# A nanobody on the strands and helices of ribosomal protein uS11

The surface this nanobody covers is a patch of β-strands bearing a tryptophan, bordered by helices and by loops with positively charged side chains. It belongs to bacterial uS11, a protein of the small ribosomal subunit. Nothing here is measured in a lab: both the structures and the verdict on each change come from a computer model.

Target sequence: MAEKGKRGTRESAAARRRGKRIVTDGLAHIHSSYNNTIITFTDRQGRTIGWSSAGAAGFKGTRKSTAFAAQTAAEGVTTNMIENHGLKSVDVFVKGPGPGRESSIRAMHAGGLRINSITDVTPIPHNGCRPPKKRRP

Starting nanobody: QVQLQESGGGLVQAGGSLRLSCAASGTIFRLLQMGWYRQAPGKERELVAGIDSGGTTLYADSVKSRFTISRDNAKNTVYLQMNSLKPEDTAVYYCAASRKGGVVYAYWGQGTQVTVSS

A model of the two together, with the target as the first chain:
Amino acid sequence: MAEKGKRGTRESAAARRRGKRIVTDGLAHIHSSYNNTIITFTDRQGRTIGWSSAGAAGFKGTRKSTAFAAQTAAEGVTTNMIENHGLKSVDVFVKGPGPGRESSIRAMHAGGLRINSITDVTPIPHNGCRPPKKRRP
Amino acid sequence: QVQLQESGGGLVQAGGSLRLSCAASGTIFRLLQMGWYRQAPGKERELVAGIDSGGTTLYADSVKSRFTISRDNAKNTVYLQMNSLKPEDTAVYYCAASRKGGVVYAYWGQGTQVTVSS
Repeated sequence: MAEKGKRGTRESAAARRRGKRIVTDGLAHIHSSYNNTIITFTDRQGRTIGWSSAGAAGFKGTRKSTAFAAQTAAEGVTTNMIENHGLKSVDVFVKGPGPGRESSIRAMHAGGLRINSITDVTPIPHNGCRPPKKRRP
Repeated sequence: QVQLQESGGGLVQAGGSLRLSCAASGTIFRLLQMGWYRQAPGKERELVAGIDSGGTTLYADSVKSRFTISRDNAKNTVYLQMNSLKPEDTAVYYCAASRKGGVVYAYWGQGTQVTVSS
């Protein structure tokens, strides 16, 4: 059984260093619904290195559904991925009809990421599992 | 300064359940983006689950449908309910928080060990 913490959180140099993997080429997932846009960056194995949403960027209510909210969220997380993980390029996977799809991608590019590809992934709502989709058709 | 304190780790048999808790202080909790990460020996730290201030959740594929992240703003606490535990879930679990919109988790707890035995 773990001993309770001494003073709650202390800066842990080792834990912080372990949390900062270098990922130069990764995946970007954009889920843009009518209500929100979620931007997620992963390594090539699909493990998340950072994410943000219009709600996480401080937008509330109907402002969460705007292209500007999506742009703002994407700008912030993109800057962080570049600065803290060395991200340089991404394959982009886009899901959903919301207004934030294009603005998120533009923010990634404007922030300095090379966009290797953009794939519109449609959910598979029936028949269970299929082989994982990649950048191929 | 944000301070995070985890609890609830321990030894459990495969198929069992644990609930991890993380109490936060030093800021307005309802505005935090919270998350749980884990790190097994010899492996990279990975995000297990996240929840933002608006209640949007995100899960690693390996834990979907088995784990649930939630928050109680009245208690300044985020939880990770872990059901149907497997030996592969054995790791140190870390609570993490971000203050300004959830871009990067800047504050980390010390971690709590979860060990799942067969």

Residues are numbered sequentially along each chain, not by an antibody scheme. Those of uS11 are marked "target", and all others are the binder's.

At the start, all three binding loops meet target W51: Q33 in CDR1 and L58 in CDR2 rest against it, and Y105 in CDR3 hydrogen-bonds to it. In CDR2, D52 and T56 hydrogen-bond to target S53 and N36 respectively. In CDR3, G101 and G102 make backbone hydrogen bonds with target A56, and V103 leans on target N80. From the framework, L47 touches target T48, and E44 forms salt bridges with target R21 and R47 while lying near the like charge of target D43.

Each mutant is made from, and compared with, the best design so far, called the template.

## Polar contacts of CDR2 and CDR3

What does D52Q, in CDR2, do to the starting design?

Prediction: The mutant ranks far worse. D52 hydrogen-bonds to target S53 and sits against target A56, whereas with glutamine the nanobody cannot be placed with confidence. Glutamine is longer and uncharged, so the site may depend on the reach of aspartate, its charge, or both.

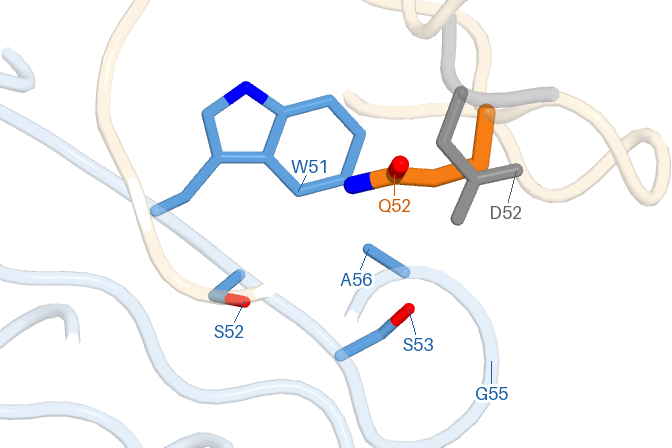
D52Q, with the old side chain in gray, the new one in orange, and target residues including W51, S53 and A56 in blue. Each close-up shows one of several predicted models, with close polar atoms joined by dashes; some don't hold up in repeat predictions, and the text doesn't count them.

How does Y105L, in CDR3, fare?

Prediction: Predicted affinity falls. Tyrosine hydrogen-bonds to target W51, but leucine has no polar group and keeps no lasting contact. The nanobody shifts, and D52 gains a hydrogen bond to target N36 and packing against target S53, apparently too little to compensate.

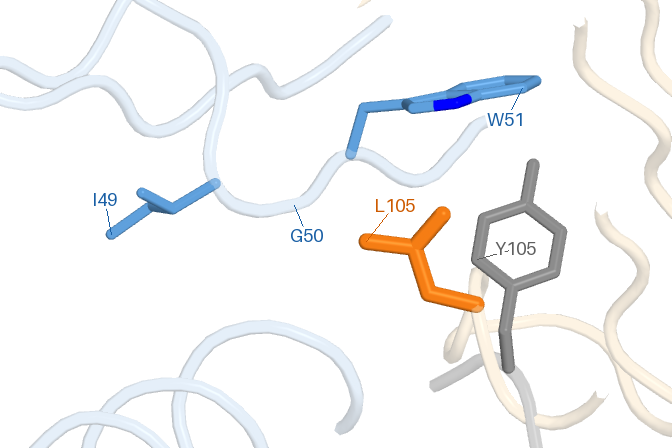
Y105L beside target I49, G50 and W51.

What follows from V104D, one position earlier?

Prediction: Predicted affinity rises, and this mutant becomes the template. Valine only grazes target N80, while aspartate hydrogen-bonds to it and forms a salt bridge with target K20. The pose adjusts, and E44 loses its salt bridge with target R47. A carboxylate plausibly suits a neighborhood of lysine and asparagine better than a hydrocarbon does.

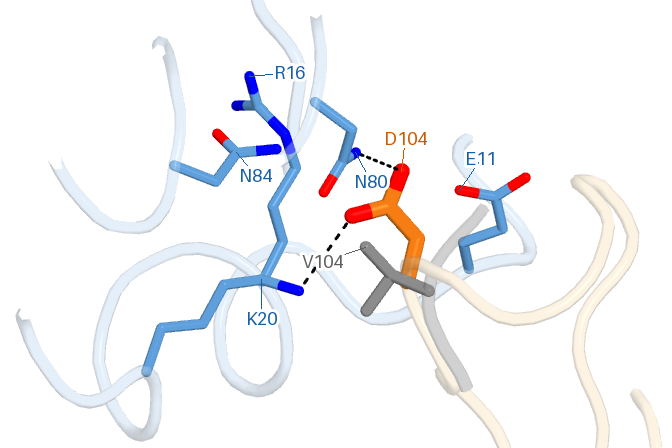
V104D among target R16, K20, N80 and N84, with the old binder overlaid on the new pose.

What happens when D104K, Y105F and A106V are combined in CDR3?

Prediction: The combination is predicted to be strongly deleterious. No reliable pose emerges. In the template, Y105 lightly touches target A15 and W51, and A106 brushes target A15, while D104 holds the salt bridge. Placing a positive charge near target K20 is a likely cause, though the three changes are not separated.

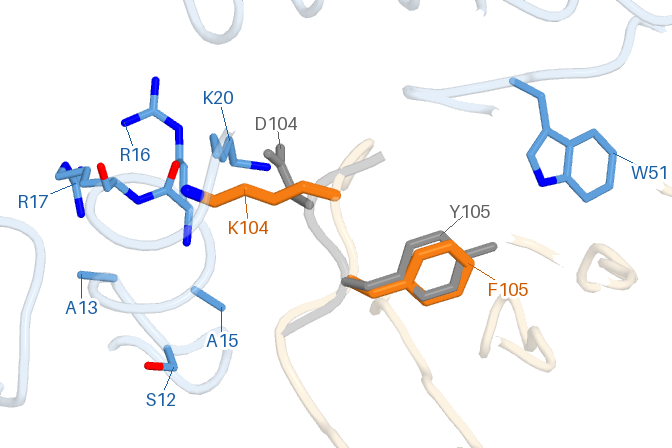
D104K and Y105F near target A15, K20 and W51, overlaid on the template's pose.

## CDR2 against the target's strands

What is the effect of G50R, at the start of CDR2?

Prediction: Predicted affinity is much lower. G50 makes only glancing contact with target W51, and the arginine mutant has no dependable placement. There may be no room for a long, charged side chain so close to the tryptophan.

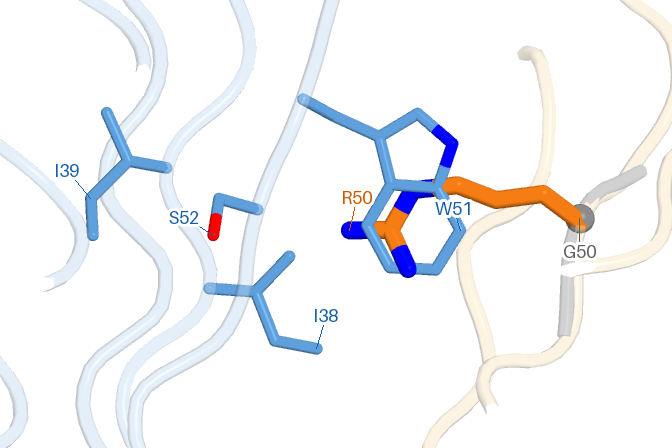
G50R near target I38 and W51, overlaid on the template's pose.

How does T56L, further along CDR2, compare with the template?

Prediction: It ranks far worse. T56 hydrogen-bonds to target N36 and S53 and lies against target I38 and S53. With leucine, the position of the nanobody becomes uncertain. Threonine offers a hydroxyl and a methyl in a small volume, which seems to suit this mixed surface, whereas leucine is bulkier and its side chain cannot hydrogen-bond.

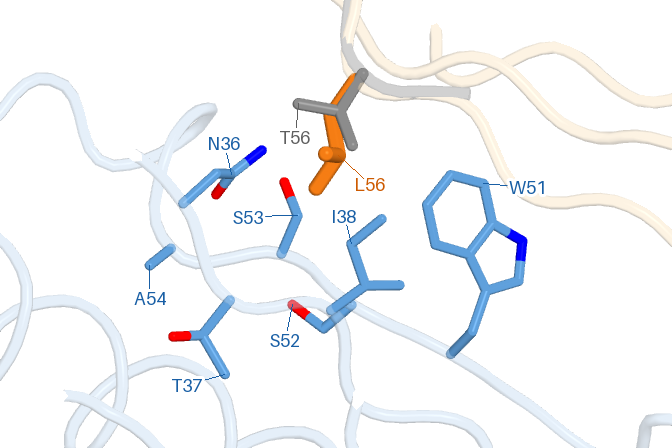
T56L near target N36, I38 and S53, overlaid on the template's pose.

What does an aromatic ring do at the end of CDR2, in L58F?

Prediction: Predicted affinity falls sharply. Leucine rests on target W51. Phenylalanine reaches target T40 and T48 as well, and in the shifted pose L47 also meets target W51. These added contacts do not explain the loss, although the ring may push the nanobody out of a better arrangement.

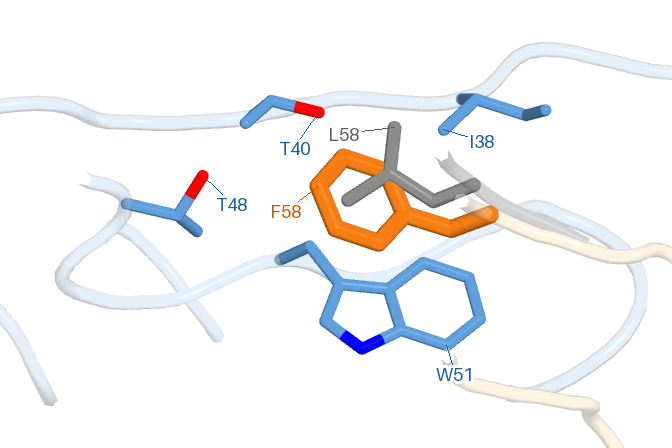
L58F with target I38, T40, T48 and W51.

What if L58F is accompanied by G50L and S53R, also in CDR2?

Prediction: This mutant ranks far worse than the template. G50 and S53 originally skim target W51 and A56 respectively, and after all three positions are enlarged there is no trustworthy pose. L58F is very costly alone, so the result says little about the other two changes.

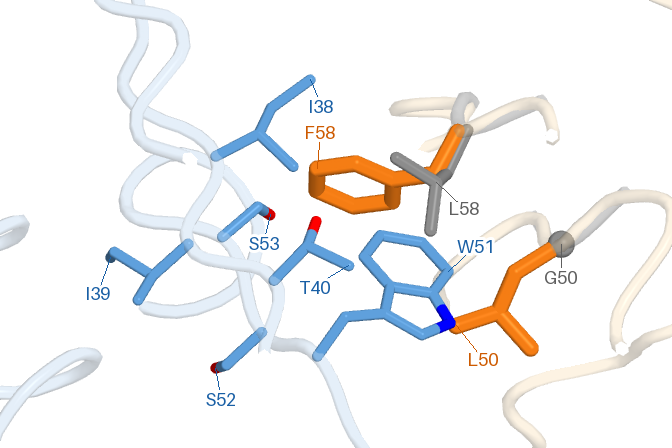
L58F and G50L near target I38, T40 and W51, overlaid on the template's pose.

## CDR3 between target N80 and W51

How does the design respond to G102F, in CDR3?

Prediction: The change is predicted to be neutral and is not kept. Glycine just reaches target W51, while phenylalanine lies along the helix at target G76, V77 and N80. As the nanobody moves, Q33 trades target W51 for target A56, E44 regains its salt bridge with target R47, and V103 leaves target N80. The gains and losses may cancel.

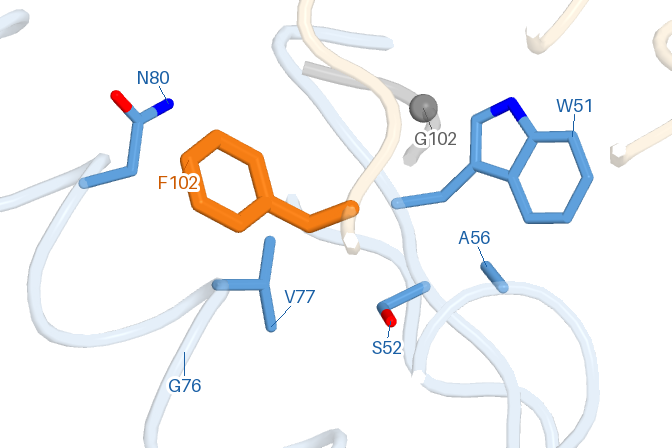
G102F with target W51, G76, V77 and N80, with the old binder overlaid on the new pose.

What comes of D52L in CDR2 together with V103G and A106P in CDR3?

Prediction: Predicted affinity is far lower. The modelled complex is too uncertain to show new contacts. Leucine cannot keep the side-chain hydrogen bond from D52 to target S53, glycine removes the side chain resting on target N80, and proline constrains the backbone where A106 brushes target A15. Any of these could contribute.

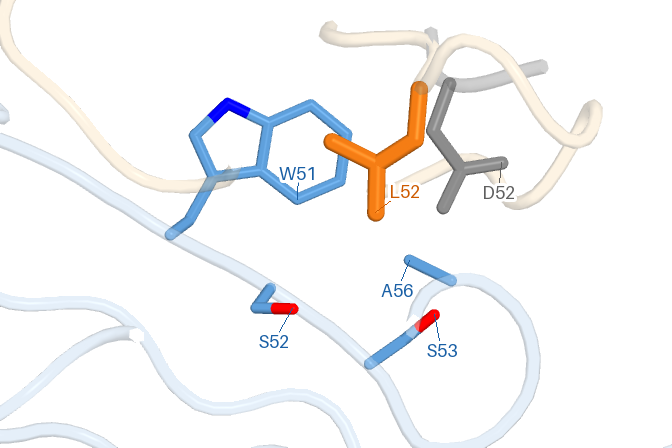
D52L with target W51, S53 and A56.

What does one extra carbon do in CDR3, in V103I?

Prediction: The mutant ranks worse. Valine contacts target N80, and isoleucine contacts both target V77 and N80, with a shift in pose. The contacts give no clear reason for the decline.

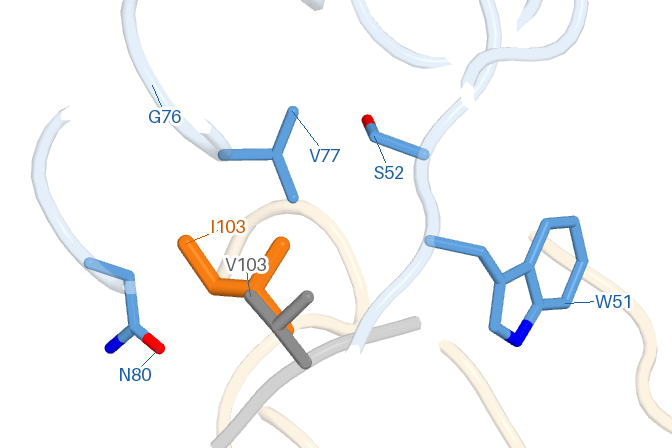
V103I near target V77 and N80, with the old binder overlaid on the new pose.

Where does Y105N, in the same loop, rank?

Prediction: It ranks worse than the template. Although Y105 touches target A15 and W51 only lightly here, asparagine holds no persistent contact at all. The pose moves, and Q33 gains a hydrogen bond to the backbone of target W51. Since leucine and asparagine both fall short, the reach of tyrosine or its aromatic ring probably matters.

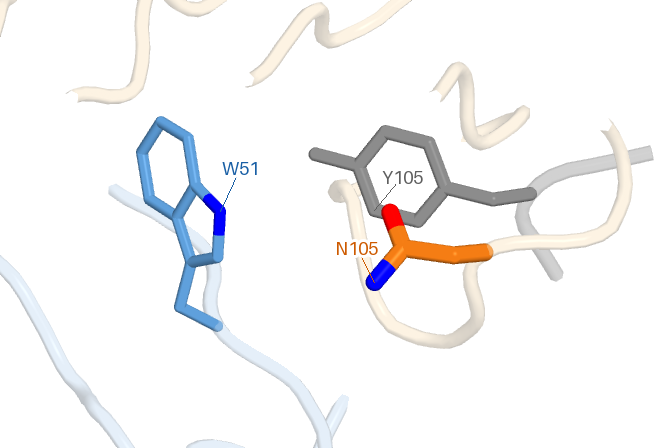
Y105N beside target W51.

What happens when an amide replaces the CDR3 acid, in D104N?

Prediction: The change is predicted to be deleterious. The salt bridge to target K20 and the hydrogen bond to target N80 give way to faint contacts with target K20, N80 and N84 in a shifted pose. Asparagine is nearly the same shape as aspartate, which points to the negative charge as the useful feature. The valine and lysine results fit that reading.

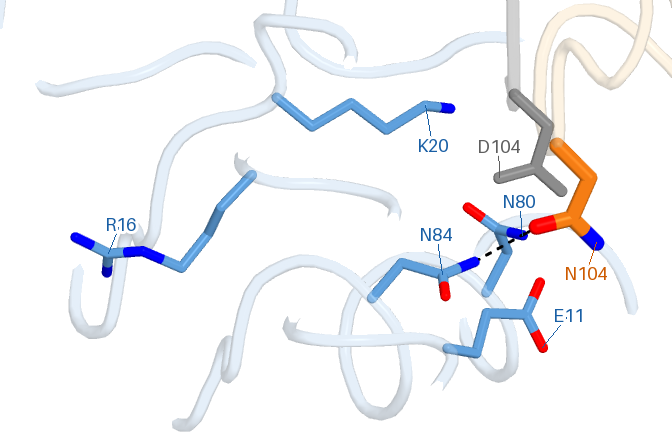
D104N among target K20, N80 and N84.

## The target's segment from W51 to A56

How do S53I and T56P in CDR2 fare alongside R99K in CDR3?

Prediction: Predicted affinity falls steeply. Isoleucine settles against target A56, which serine only skims, and Q33 gains a hydrogen bond to target W51 as the pose shifts. Proline, however, loses the hydrogen bonds of T56 and scarcely reaches target N36 and I38. Position 99 has no stable contact either way. T56P is the natural suspect given T56L, but it is not tested alone.

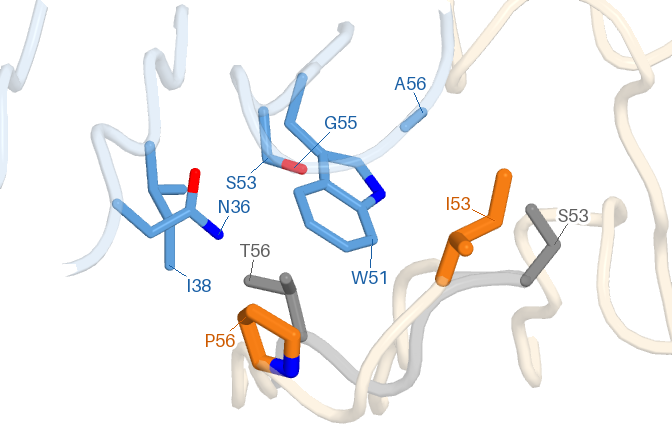
T56P and S53I with target N36, I38, S53 and A56.

What is the effect of Q33K, in CDR1?

Prediction: Predicted affinity is higher, and Q33K joins V104D in the template. Like glutamine, lysine lies against target W51, and in an adjusted pose it also hydrogen-bonds to that residue's backbone. Its long hydrocarbon stem can plausibly follow the tryptophan while its amino group reaches the backbone carbonyl.

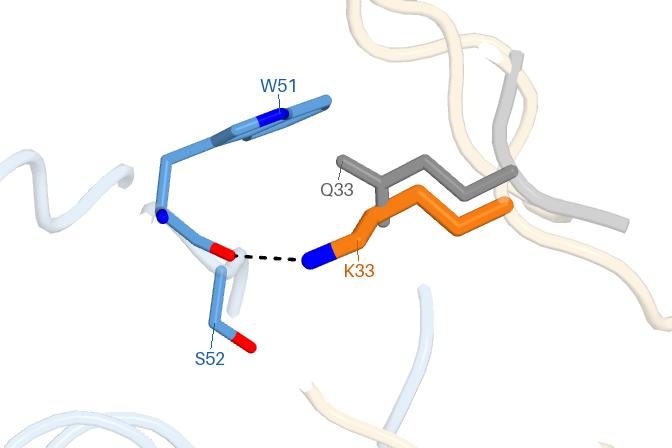
Q33K beside target W51 and S52.

What do L31N in CDR1 and S53T and G54A in CDR2 do together?

Prediction: Predicted affinity is about the same, so the template stays. Position 31 has no steady partner before or after, and threonine at 53 grazes target A56 just as serine does. Alanine at 54 sits against target G55, whereas glycine only brushes target A56, but the set brings no net gain.

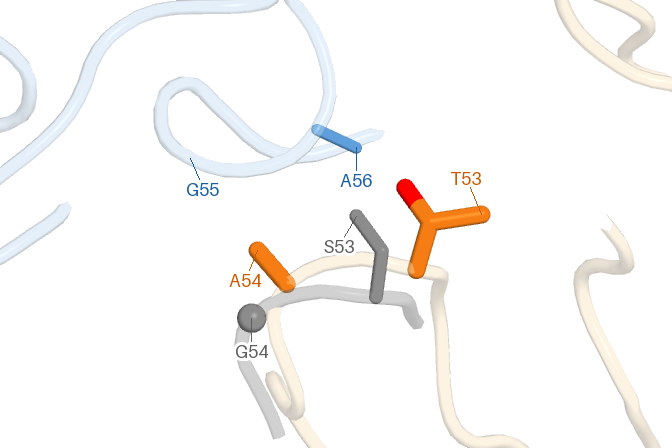
G54A and S53T with target G55 and A56.

How does CDR2 respond to D52I, T56Y and L58Y?

Prediction: The mutant ranks far worse. In the template, D52 and T56 hydrogen-bond to target S53 and N36 respectively, and D52 and L58 both lie against target W51. With three larger side chains, no convincing pose is found. Crowding and lost hydrogen bonds would fit the earlier mutants at these positions, though the share of each change is unknown.

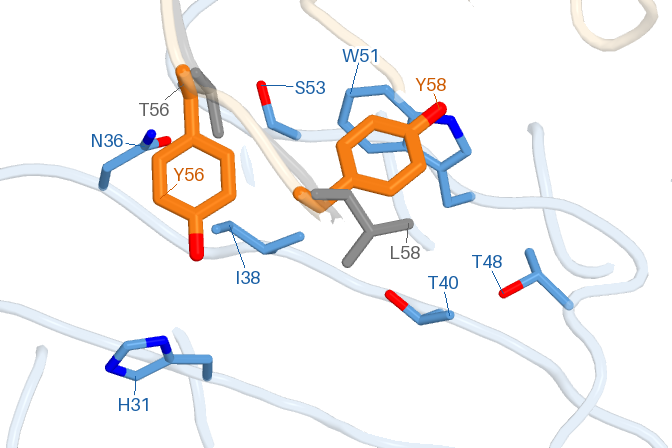
T56Y and L58Y near target N36, I38, T40 and W51, overlaid on the template's pose.

What results from G54A in CDR2 with S98A and A106D in CDR3?

Prediction: The set is predicted to be beneficial, and all three changes enter the template. A54 again exchanges a glancing contact with target A56 for packing against target G55. Positions 98 and 106 make no lasting contact before or after. Because the same A54 contact appears in a neutral mutant, the contacts do not explain the gain, and no single change can take the credit.

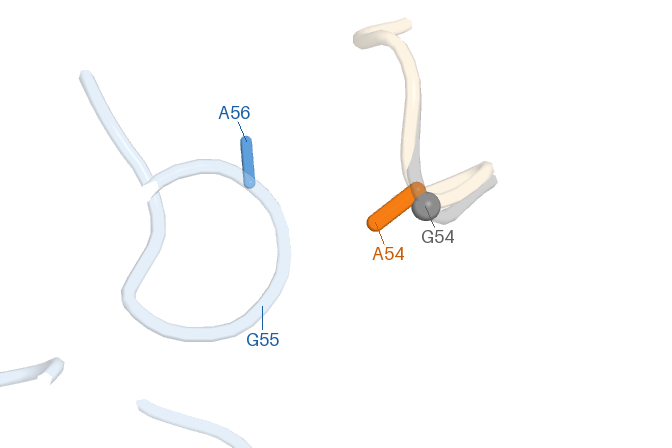
G54A beside target G55 and A56.

## The whole interface

The best design carries Q33K, G54A, S98A, V104D and A106D. It ranks far better than the start, and its interface is predicted with confidence.

Final nanobody: QVQLQESGGGLVQAGGSLRLSCAASGTIFRLLKMGWYRQAPGKERELVAGIDSAGTTLYADSVKSRFTISRDNAKNTVYLQMNSLKPEDTAVYYCAAARKGGVDYDYWGQGTQVTVSS

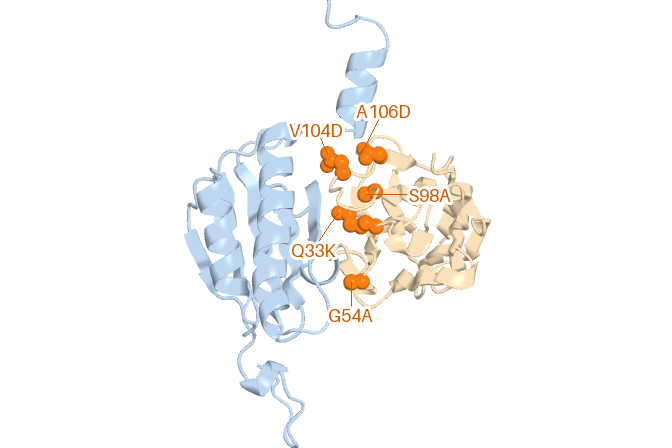
The final complex, with the target in pale blue, the binder in pale orange, and side chains that differ from the start as orange spheres.

The predictions favor a binder that surrounds target W51. K33 lies against it and hydrogen-bonds to its backbone, Y105 adds another hydrogen bond, and D52, T56 and L58 pack around it. In CDR2 they favor short polar side chains, with D52 bonded to target S53 and T56 to target N36 and S53, together with glycine at 50 and leucine at 58. A54 on target G55 and framework L47 on target T48 complete this side.

On the helix side, the predictions favor valine at 103, against target V77 and N80, and a negative charge at 104, where aspartate pairs with target K20 and hydrogen-bonds to target N80 and H85.

They disfavor larger side chains at 50, 52, 56 and 58, loss of the charge at 104, and smaller replacements for Y105. They also warn against adding bulk just to touch more surface: phenylalanine at 58 or 102 and isoleucine at 103 each reach more of the target, and none raises predicted affinity.